# Fitting a helical minibinder to a bacterial monooxygenase

The chemical problem at this site was that greasy and polar groups lay side by side. The target, an antibiotic biosynthesis monooxygenase from a Lentisphaerota bacterium, presented strands and helices on which leucines, valines and methionines mingled with charged residues. A binder had to cover the hydrocarbon without stripping water from polar groups and leaving them unpaired.

Target sequence: MIHLVVTMQVRPDSRQAFLDLFGRLRPTVLAEAGCVQYQLFADLPGGTQAPDPNCFTLLEQWESEAHLKAHLAAPHMKTFSQAAGPLRVATTVRILRPVP

Starting minibinder, 93 residues: SKVSKEVREEFEKIERKIREQEDKHNPEKAAEYLEELIKVAKENGVLHAVKDMLWEAVHYAKAMLLHANLSPEEAKKYENLAKVAEEALEELK

This is the structural model for those sequences.
Amino acid sequence: MIHLVVTMQVRPDSRQAFLDLFGRLRPTVLAEAGCVQYQLFADLPGGTQAPDPNCFTLLEQWESEAHLKAHLAAPHMKTFSQAAGPLRVATTVRILRPVP
Amino acid sequence: SKVSKEVREEFEKIERKIREQEDKHNPEKAAEYLEELIKVAKENGVLHAVKDMLWEAVHYAKAMLLHANLSPEEAKKYENLAKVAEEALEELK
């Protein structure tokens, strides 16, 4: 079981365009073999830190290394990357395993 | 092959530097430390002992290429990080 946490800062003028692209992508990714979770989150209003309306967190969960590898190489991910890349200004990635 | 305590500690030190550079968005320096790790692991005949770090570097770099807004120059640095790690993983096959 492999987990990813991706944070993305989106340009303020591109928030809706990014959400539209992600919304079109998500059903295709959910249909991939080994996709357990592929969910985009916005900051919760009233949290312990100042929420950023243009910051999004993607939580991914994959059954195996092979499934994640196939996902990262998939043509629909390349298409998404080309369209969404210019809309983002900052990105972080963490690749995680569960701690037993 | 078993990995001695001293060699394992050396690997952990270099691996921390790799992760620190990834967190700082310095893929060029991350690749330099990864090359050092590979060199030390090969010199000790235990490349398999650093497989998890190689795997993490490949997939970290590829995820950044998909999800970050990178200049062509920045993208080349992430591509090189993935390439260094992938080449070492191929040797383990």
């Amino acid at each position: 079981m492999i987990h990813l946490v991706v944070t993305m800062q989106v340009r303020p003028d591109s928030r809706q365009a990014f959400l539209d692209l992600f919304g079109r992508l998500r059903p295709t990714v959910l249909a991939e073999a080994g996709c357990v979770q592929y969910q985009l989150f916005a900051d919760l209003p009233g949290g312990t830190q100042a929420p950023d309306p243009n910051c999004f967190t993607l939580l991914e969960q994959w059954e195996s290394e092979a499934h994640l590898k196939a996902h990262l190489a998939a043509p629909h991910m390349k298409t998404f990357s080309q369209a969404a890349g210019p809309l983002r200004v900052a990105t972080t990635v963490r690749i995680l395993r569960p701690v037993p | 092959s078993k990995v001695s305590k001293e060699v394992r500690e050396e690997f952990e030190k270099i691996e921390r530097k790799i992760r620190e550079q990834e967190d700082k968005h310095n893929p060029e320096k991350a690749a330099e430390y990864l090359e050092e790790l590979i060199k030390v692991a090969k010199e000790n005949g235990v490349l398999h002992a650093v497989k998890d770090m190689l795997w993490e570097a490949v997939h970290y770099a590829k995820a950044m290429l998909l999800h970050a807004n990178l200049s062509p120059e920045e993208a080349k640095k992430y591509e090189n990080l993935a390439k260094v790690a992938e080449e070492a993983l191929e040797e383990l096959k």

All structures and outcomes here were predicted by computer, and none was tested at the bench. Each mutant was built on the incumbent, the best design up to that point, and compared with it.

## Helix 3 and the binder's loops

With Lys62→Glu swapped in, the design ended up a far weaker binder in the prediction. Lys62, on binder helix 3, had only grazed the target's Leu72, yet the mutant had no dependable bound structure. That light contact did not explain the loss, though reversing the charge may have upset the local electrostatics.

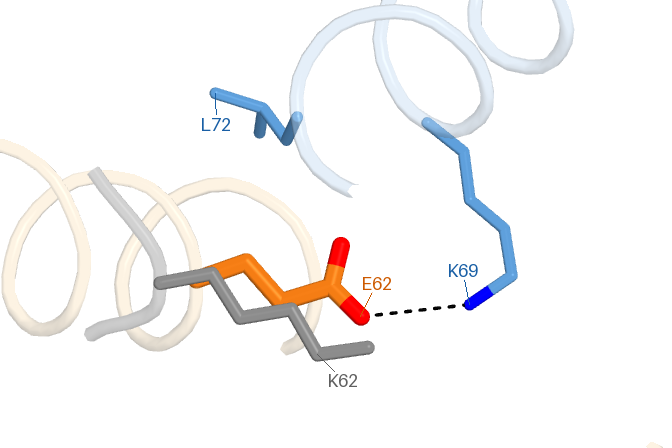
Lys62→Glu, with the old side chain in gray, the new one in orange, and the target's Lys69 and Leu72 in blue. Only one of the repeated predictions is pictured each time, with dashes for its possible hydrogen bonds; some don't hold up in repeat predictions, and the text doesn't count them.

For Tyr60→Arg, the computed call was far worse. The tyrosine, also on helix 3, had rested against Val93 on a target strand, and the arginine mutant could not be placed reliably. A flexible, charged side chain was probably a poor substitute for a ring on that nonpolar surface.

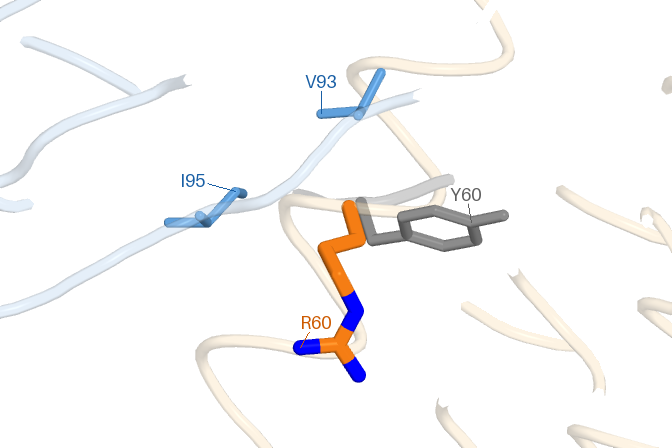
Tyr60→Arg beside the target's Val93 and Ile95.

Introducing His25→Lys/Tyr60→Gln/Asn69→Lys sharply decreased predicted affinity. In the binder's loops, His25 had leaned on target Thr92, while Asn69 had touched target Gly85 and hydrogen-bonded to the backbone of target Arg88. The ring covering target Val93 was removed too. No convincing complex remained, and the blame could not be divided among the mutations.

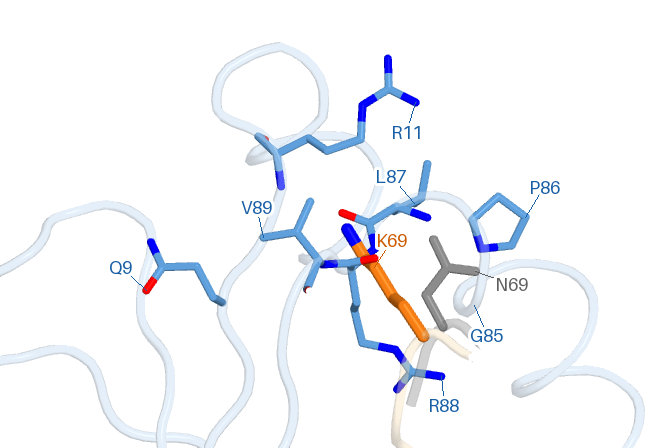
Asn69→Lys, laid onto the earlier design's pose, near target residues including Gly85, Pro86 and Arg88.

When Asn69→Trp went in alone, what we saw was much looser predicted binding. The binder lost its well-defined position on the target. A bulky indole presumably could not reproduce the small amide's fit against target Gly85 or its hydrogen bond to the Arg88 backbone.

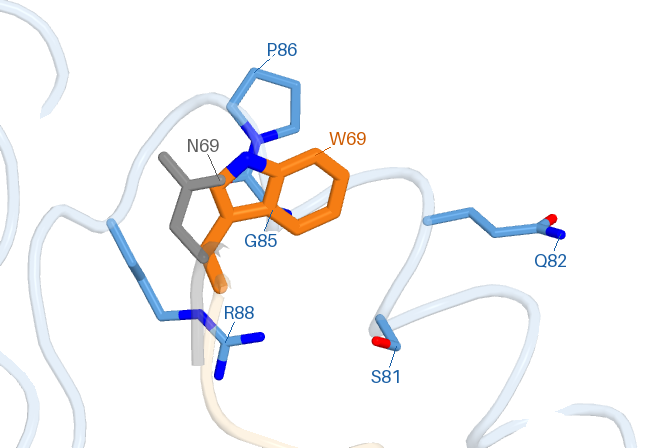
Asn69→Trp with the target's Ser81, Gln82, Gly85, Pro86 and Arg88.

Swapping in Leu66→Ala gave a far weaker predicted binder. Near the end of helix 3, the leucine had nestled against target Leu72 and Met77, while its backbone hydrogen-bonded to target Ser81 and Arg88. Alanine offered the same backbone but yielded no trustworthy complex, suggesting that hydrophobic bulk helped seat this end of the helix.

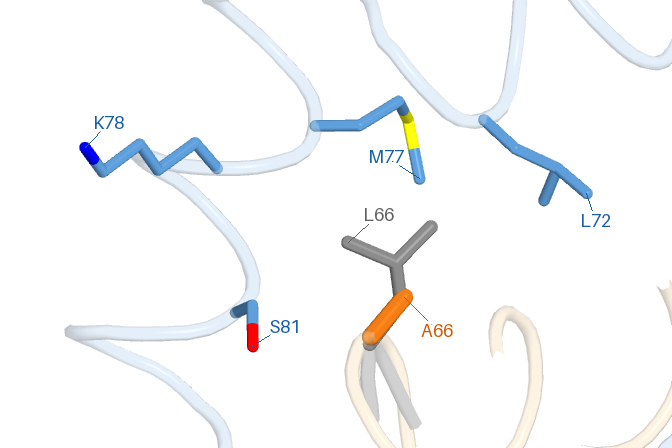
Leu66→Ala, overlaid on the earlier pose, with the target's Leu72, Met77, Lys78 and Ser81.

On Asp52→Lys, the predicted verdict was far worse. This helix 3 aspartate had only brushed target Arg97, and with lysine the binding mode became uncertain. Charges act beyond touching distance, so turning an attraction into a repulsion was a plausible cause.

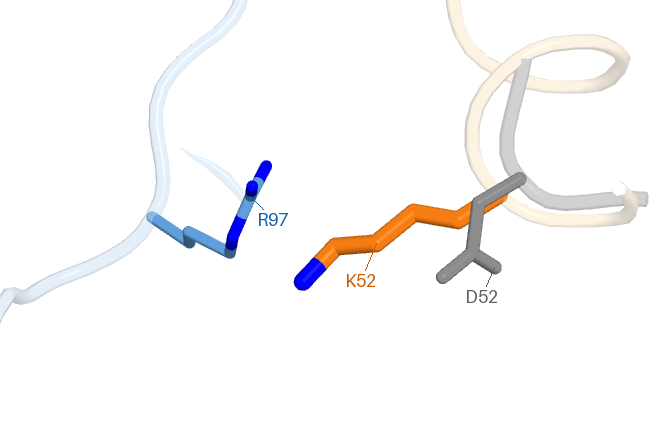
Asp52→Lys near the target's Arg97.

Introducing Glu56→Asp/Leu66→Ser/Ala68→Glu greatly lowered computed affinity. Binder Glu56 had skimmed target Ile95, Leu66 had covered target Leu72 and Met77, and Ala68, just past helix 3, had sat against target Thr91. The mutant found no clear place to dock. Losing the leucine's bulk fitted the earlier alanine result, but either companion mutation could have contributed. The starting design remained the incumbent.

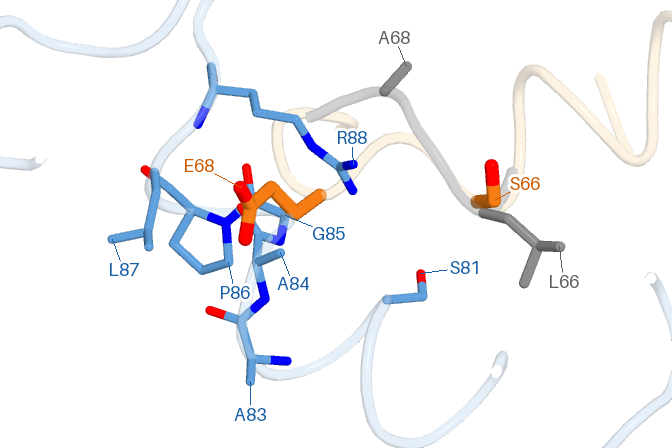
Leu66→Ser/Ala68→Glu, superimposed on the earlier pose, beside target residues including Ser81, Gly85 and Arg88.

## The pocket and the neighboring strand

When His67→Tyr went in, we saw tighter predicted binding, and this mutant became the incumbent. At the tip of helix 3, histidine had touched target Val6 and made backbone hydrogen bonds to target Arg88 and Thr91. Tyrosine kept those contacts, added packing against the target's Leu58 and Met77, and hydrogen-bonded to its Tyr38, Glu60 and His71.

The likely explanation was that tyrosine matched both sides of this pocket's character. Its ring suited the nonpolar lining, and its hydroxyl, which can both donate and accept hydrogen bonds, reached polar groups that the shorter histidine had not engaged.

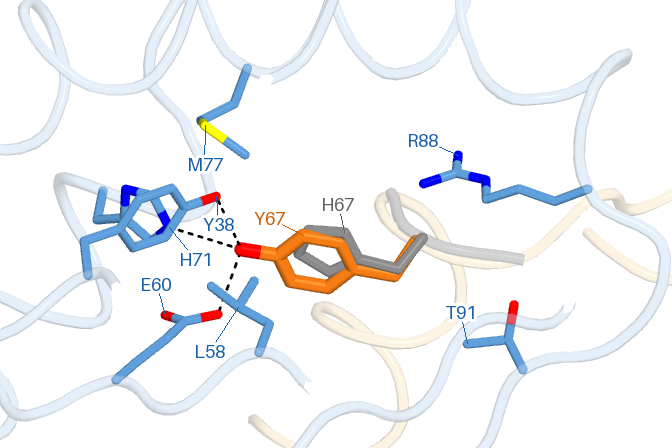
His67→Tyr among the target's Tyr38, Leu58, Glu60, His71, Met77, Arg88 and Thr91.

With His25→Ser swapped in, the design was predicted to bind much like the incumbent, and the mutation was not kept. By now this binder loop residue only grazed target Thr91, as did its replacement. Binder Met64 picked up a contact with target Thr92, to no evident benefit.

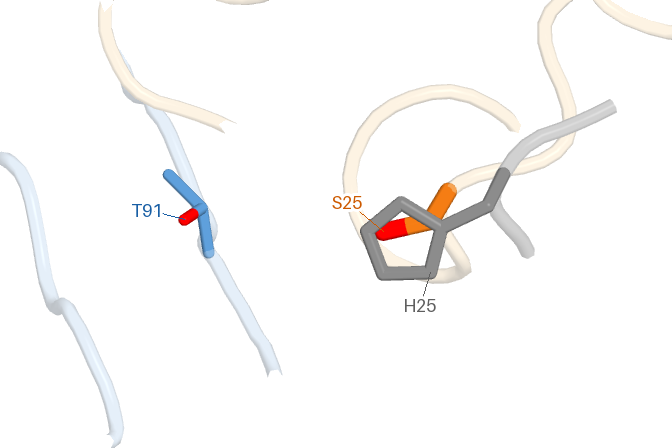
His25→Ser next to the target's Thr91.

For Tyr67→Gln, the computed call was far worse. No reliable complex emerged. Glutamine could offer hydrogen bonds, but it lacked tyrosine's reach and the ring that had lain against target Val6, Leu58 and Met77. Polarity alone was apparently not enough for this pocket.

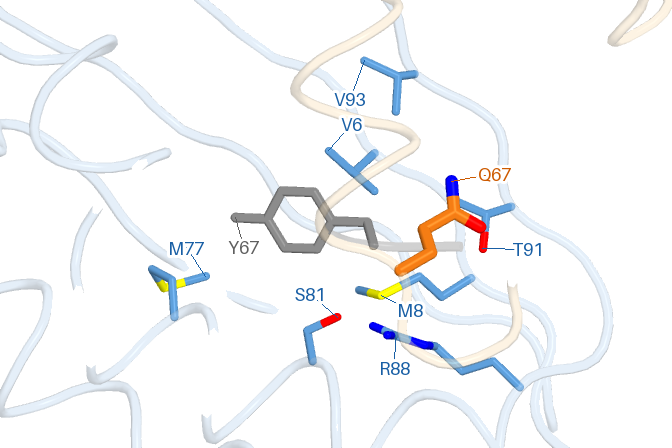
Tyr67→Gln, placed on the earlier pose, with target residues including Val6, Met8 and Met77.

Introducing His25→Thr/Ala63→Ile/Ala68→Val steeply reduced modelled affinity. His25 had been marginal, but the binder's Ala63 and Ala68 had sat directly against target Val93 and Thr91, respectively. The mutant had no settled binding mode. Branched side chains may have crowded spaces suited to methyl groups, though no single mutation could be held responsible.

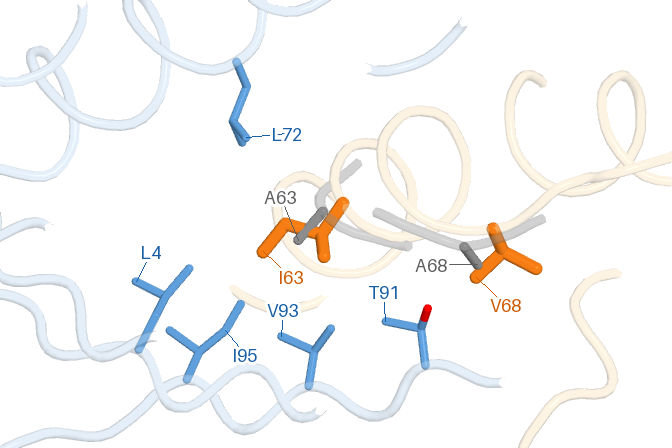
Ala63→Ile/Ala68→Val with the target's Leu4, Leu72, Thr91, Val93 and Ile95.

When Ala63→His was introduced, the prediction showed much looser binding. The methyl group that had met target Val93 became a polar ring, and the binder could no longer be positioned with confidence. Histidine was probably both too large and too polar for this mostly hydrophobic spot.

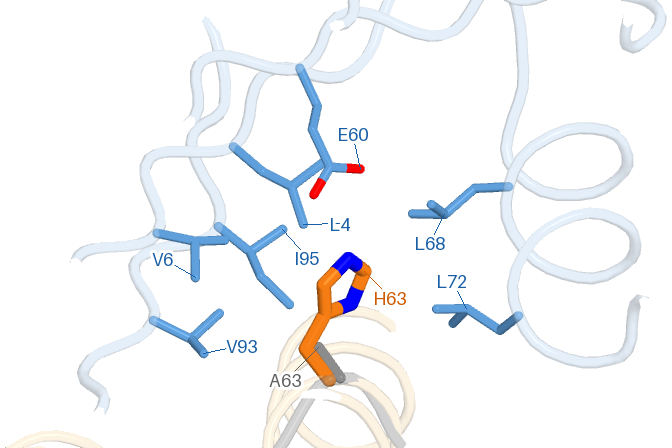
Ala63→His amid target residues including Leu4, Val6, Glu60 and Val93.

Swapping in Ala63→Leu left a weaker predicted binder, so alanine stayed. Leucine retained the contact with target Val93 and also reached target Leu4, Leu72 and Ile95. However, binder Tyr60 came off Val93, and binder Tyr67 lost its hydrogen bond to target His71. The extra bulk seemed to nudge the helix out of position, so that new local contacts came at the expense of established ones.

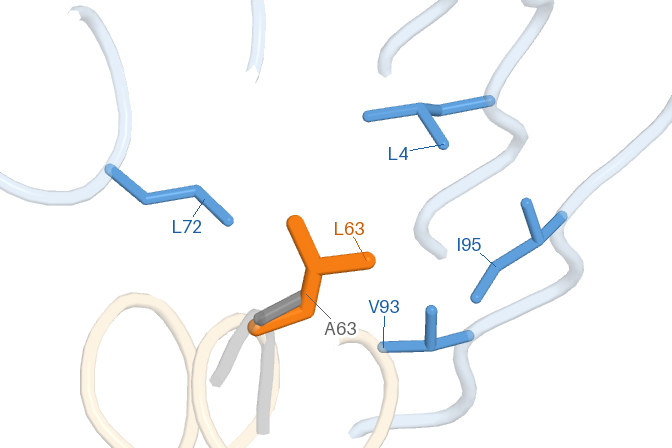
Ala63→Leu against the target's Leu4, Leu72, Val93 and Ile95.

## Along the target's helices

On Leu66→Ile, the predicted verdict was better, and the mutation joined Tyr67 in the incumbent. Isoleucine kept the contact with target Met77 and the backbone hydrogen bonds to target Ser81 and Arg88, but gave up target Leu72. Binder Ala63 now met Leu72 instead, and binder Tyr67 settled against target Glu60. Unlike alanine or serine, isoleucine preserved the hydrophobic volume, and its different branching may have let its neighbors fit more closely.

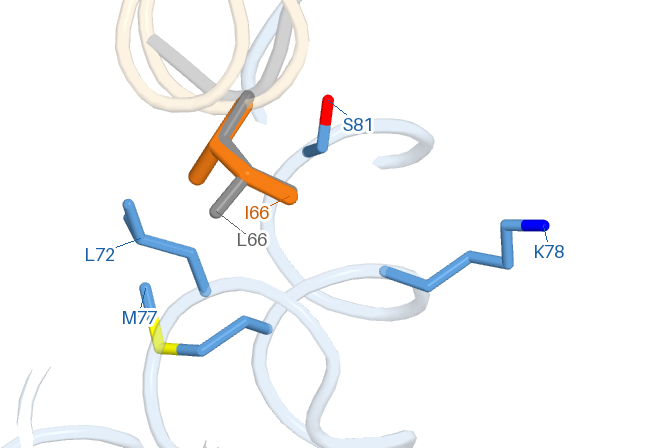
Leu66→Ile beside the target's Leu72, Met77, Lys78 and Ser81.

Introducing Asn69→Leu cut predicted affinity severely. In the incumbent, this asparagine lay against target Gly85 and hydrogen-bonded to the backbones of both Gly85 and Arg88. Leucine, similar in size but unable to make side-chain hydrogen bonds, gave no credible complex. Together with the tryptophan and lysine mutants, this pointed to a need for a compact hydrogen-bonding group.

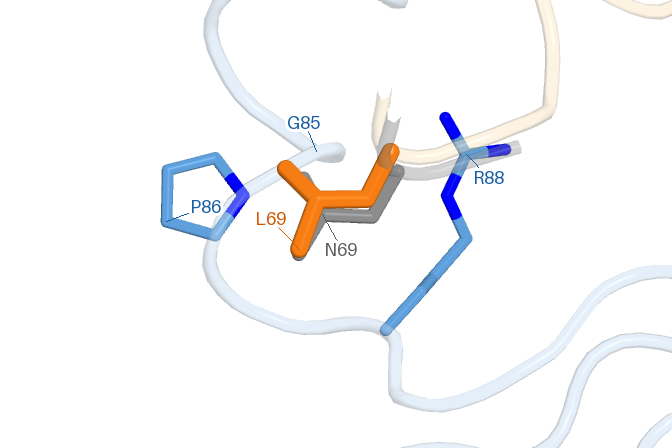
Asn69→Leu near the target's Gly85, Pro86 and Arg88.

When His59→Phe went in, modelled binding tightened, and the mutation was carried forward. In the middle of helix 3, histidine had contacted target Glu65 and Leu68. Phenylalanine held on to both and added target Ile2, Lys69 and Ile95. A fully nonpolar ring likely suited these aliphatic side chains, including the hydrocarbon stems of the charged ones.

Nearby contacts shifted as well. Binder Glu56 came to rest on target Ile95, binder Trp55 let go of target Ile2 and Ile95, and binder Ala63 left target Leu72. In effect, the new ring took over part of the tryptophan's patch.

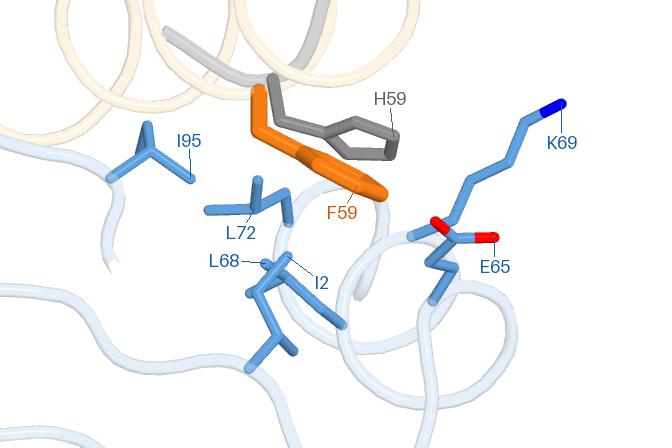
His59→Phe with the target's Ile2, Glu65, Leu68, Lys69, Leu72 and Ile95.

With Arg16→Ala/Val58→Tyr/Lys62→Glu swapped in, the design ended up a stronger predicted binder and became the incumbent. Position 16, on binder helix 1, had no lasting contact with the target before or after. Val58 had none either, but Tyr58 lay against target Lys69, which also formed a new salt bridge with Glu86 on binder helix 4. Glu62 rested on target Leu72, as Lys62 had come to do.

Lys62→Glu alone had been very damaging in the starting design. Here the improved interface may have absorbed its cost, or the accompanying mutations may have changed its surroundings. Tyr58 was a tempting explanation for the gain, but no mutant isolated it.

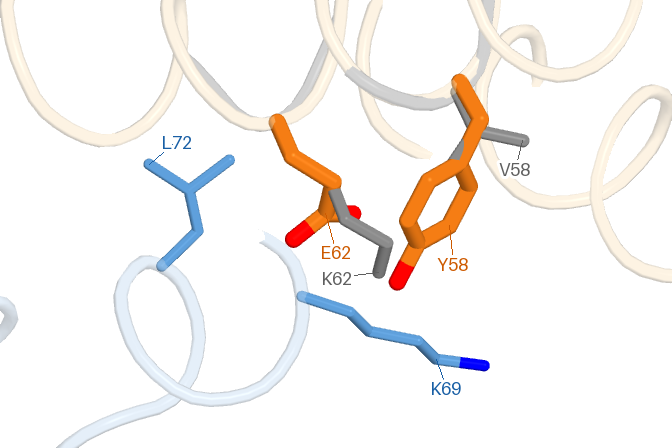
Val58→Tyr/Lys62→Glu beside the target's Lys69 and Leu72.

## The interface as a whole

That mutant was the best design overall, and it was predicted to bind far better than the start. It carried Arg16→Ala/Val58→Tyr/His59→Phe/Lys62→Glu/Leu66→Ile/His67→Tyr.

Final sequence: SKVSKEVREEFEKIEAKIREQEDKHNPEKAAEYLEELIKVAKENGVLHAVKDMLWEAYFYAEAMLIYANLSPEEAKKYENLAKVAEEALEELK

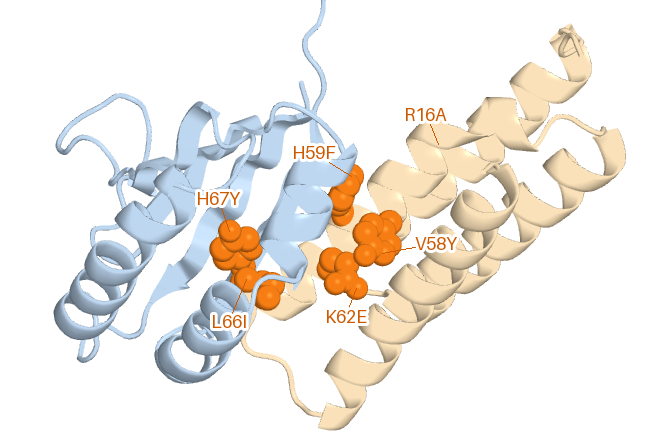
The final complex, with the target in pale blue, the binder in pale orange, and side chains that differ from the start as orange spheres.

Above all, the predictions favored a helix ending in a tyrosine that reached into the target's pocket. In the final model, binder Tyr67 was surrounded by the target's Val6, Met8, Leu58, Met77 and Phe80, and hydrogen-bonded to its Tyr38, Glu60 and His71. Around this anchor, they favored a bulky aliphatic residue at binder position 66, preferably isoleucine, and asparagine at 69 to pair with the target's backbone.

Farther back on helix 3, the preferred residues were phenylalanine at 59, tyrosine at 60 and a small alanine at 63. The final design also set Tyr58 and Glu86 against target Lys69, and paired Asp23 with target Arg94, though their individual value was untested.

The predictions argued against enlarging binder Ala63, shrinking residue 66, giving up the ring at 60 or 67, replacing Asn69, or putting a positive charge at 52 near target Arg97. Larger residues at binder position 68 appeared only in unsuccessful combinations, which left alanine the safer choice there.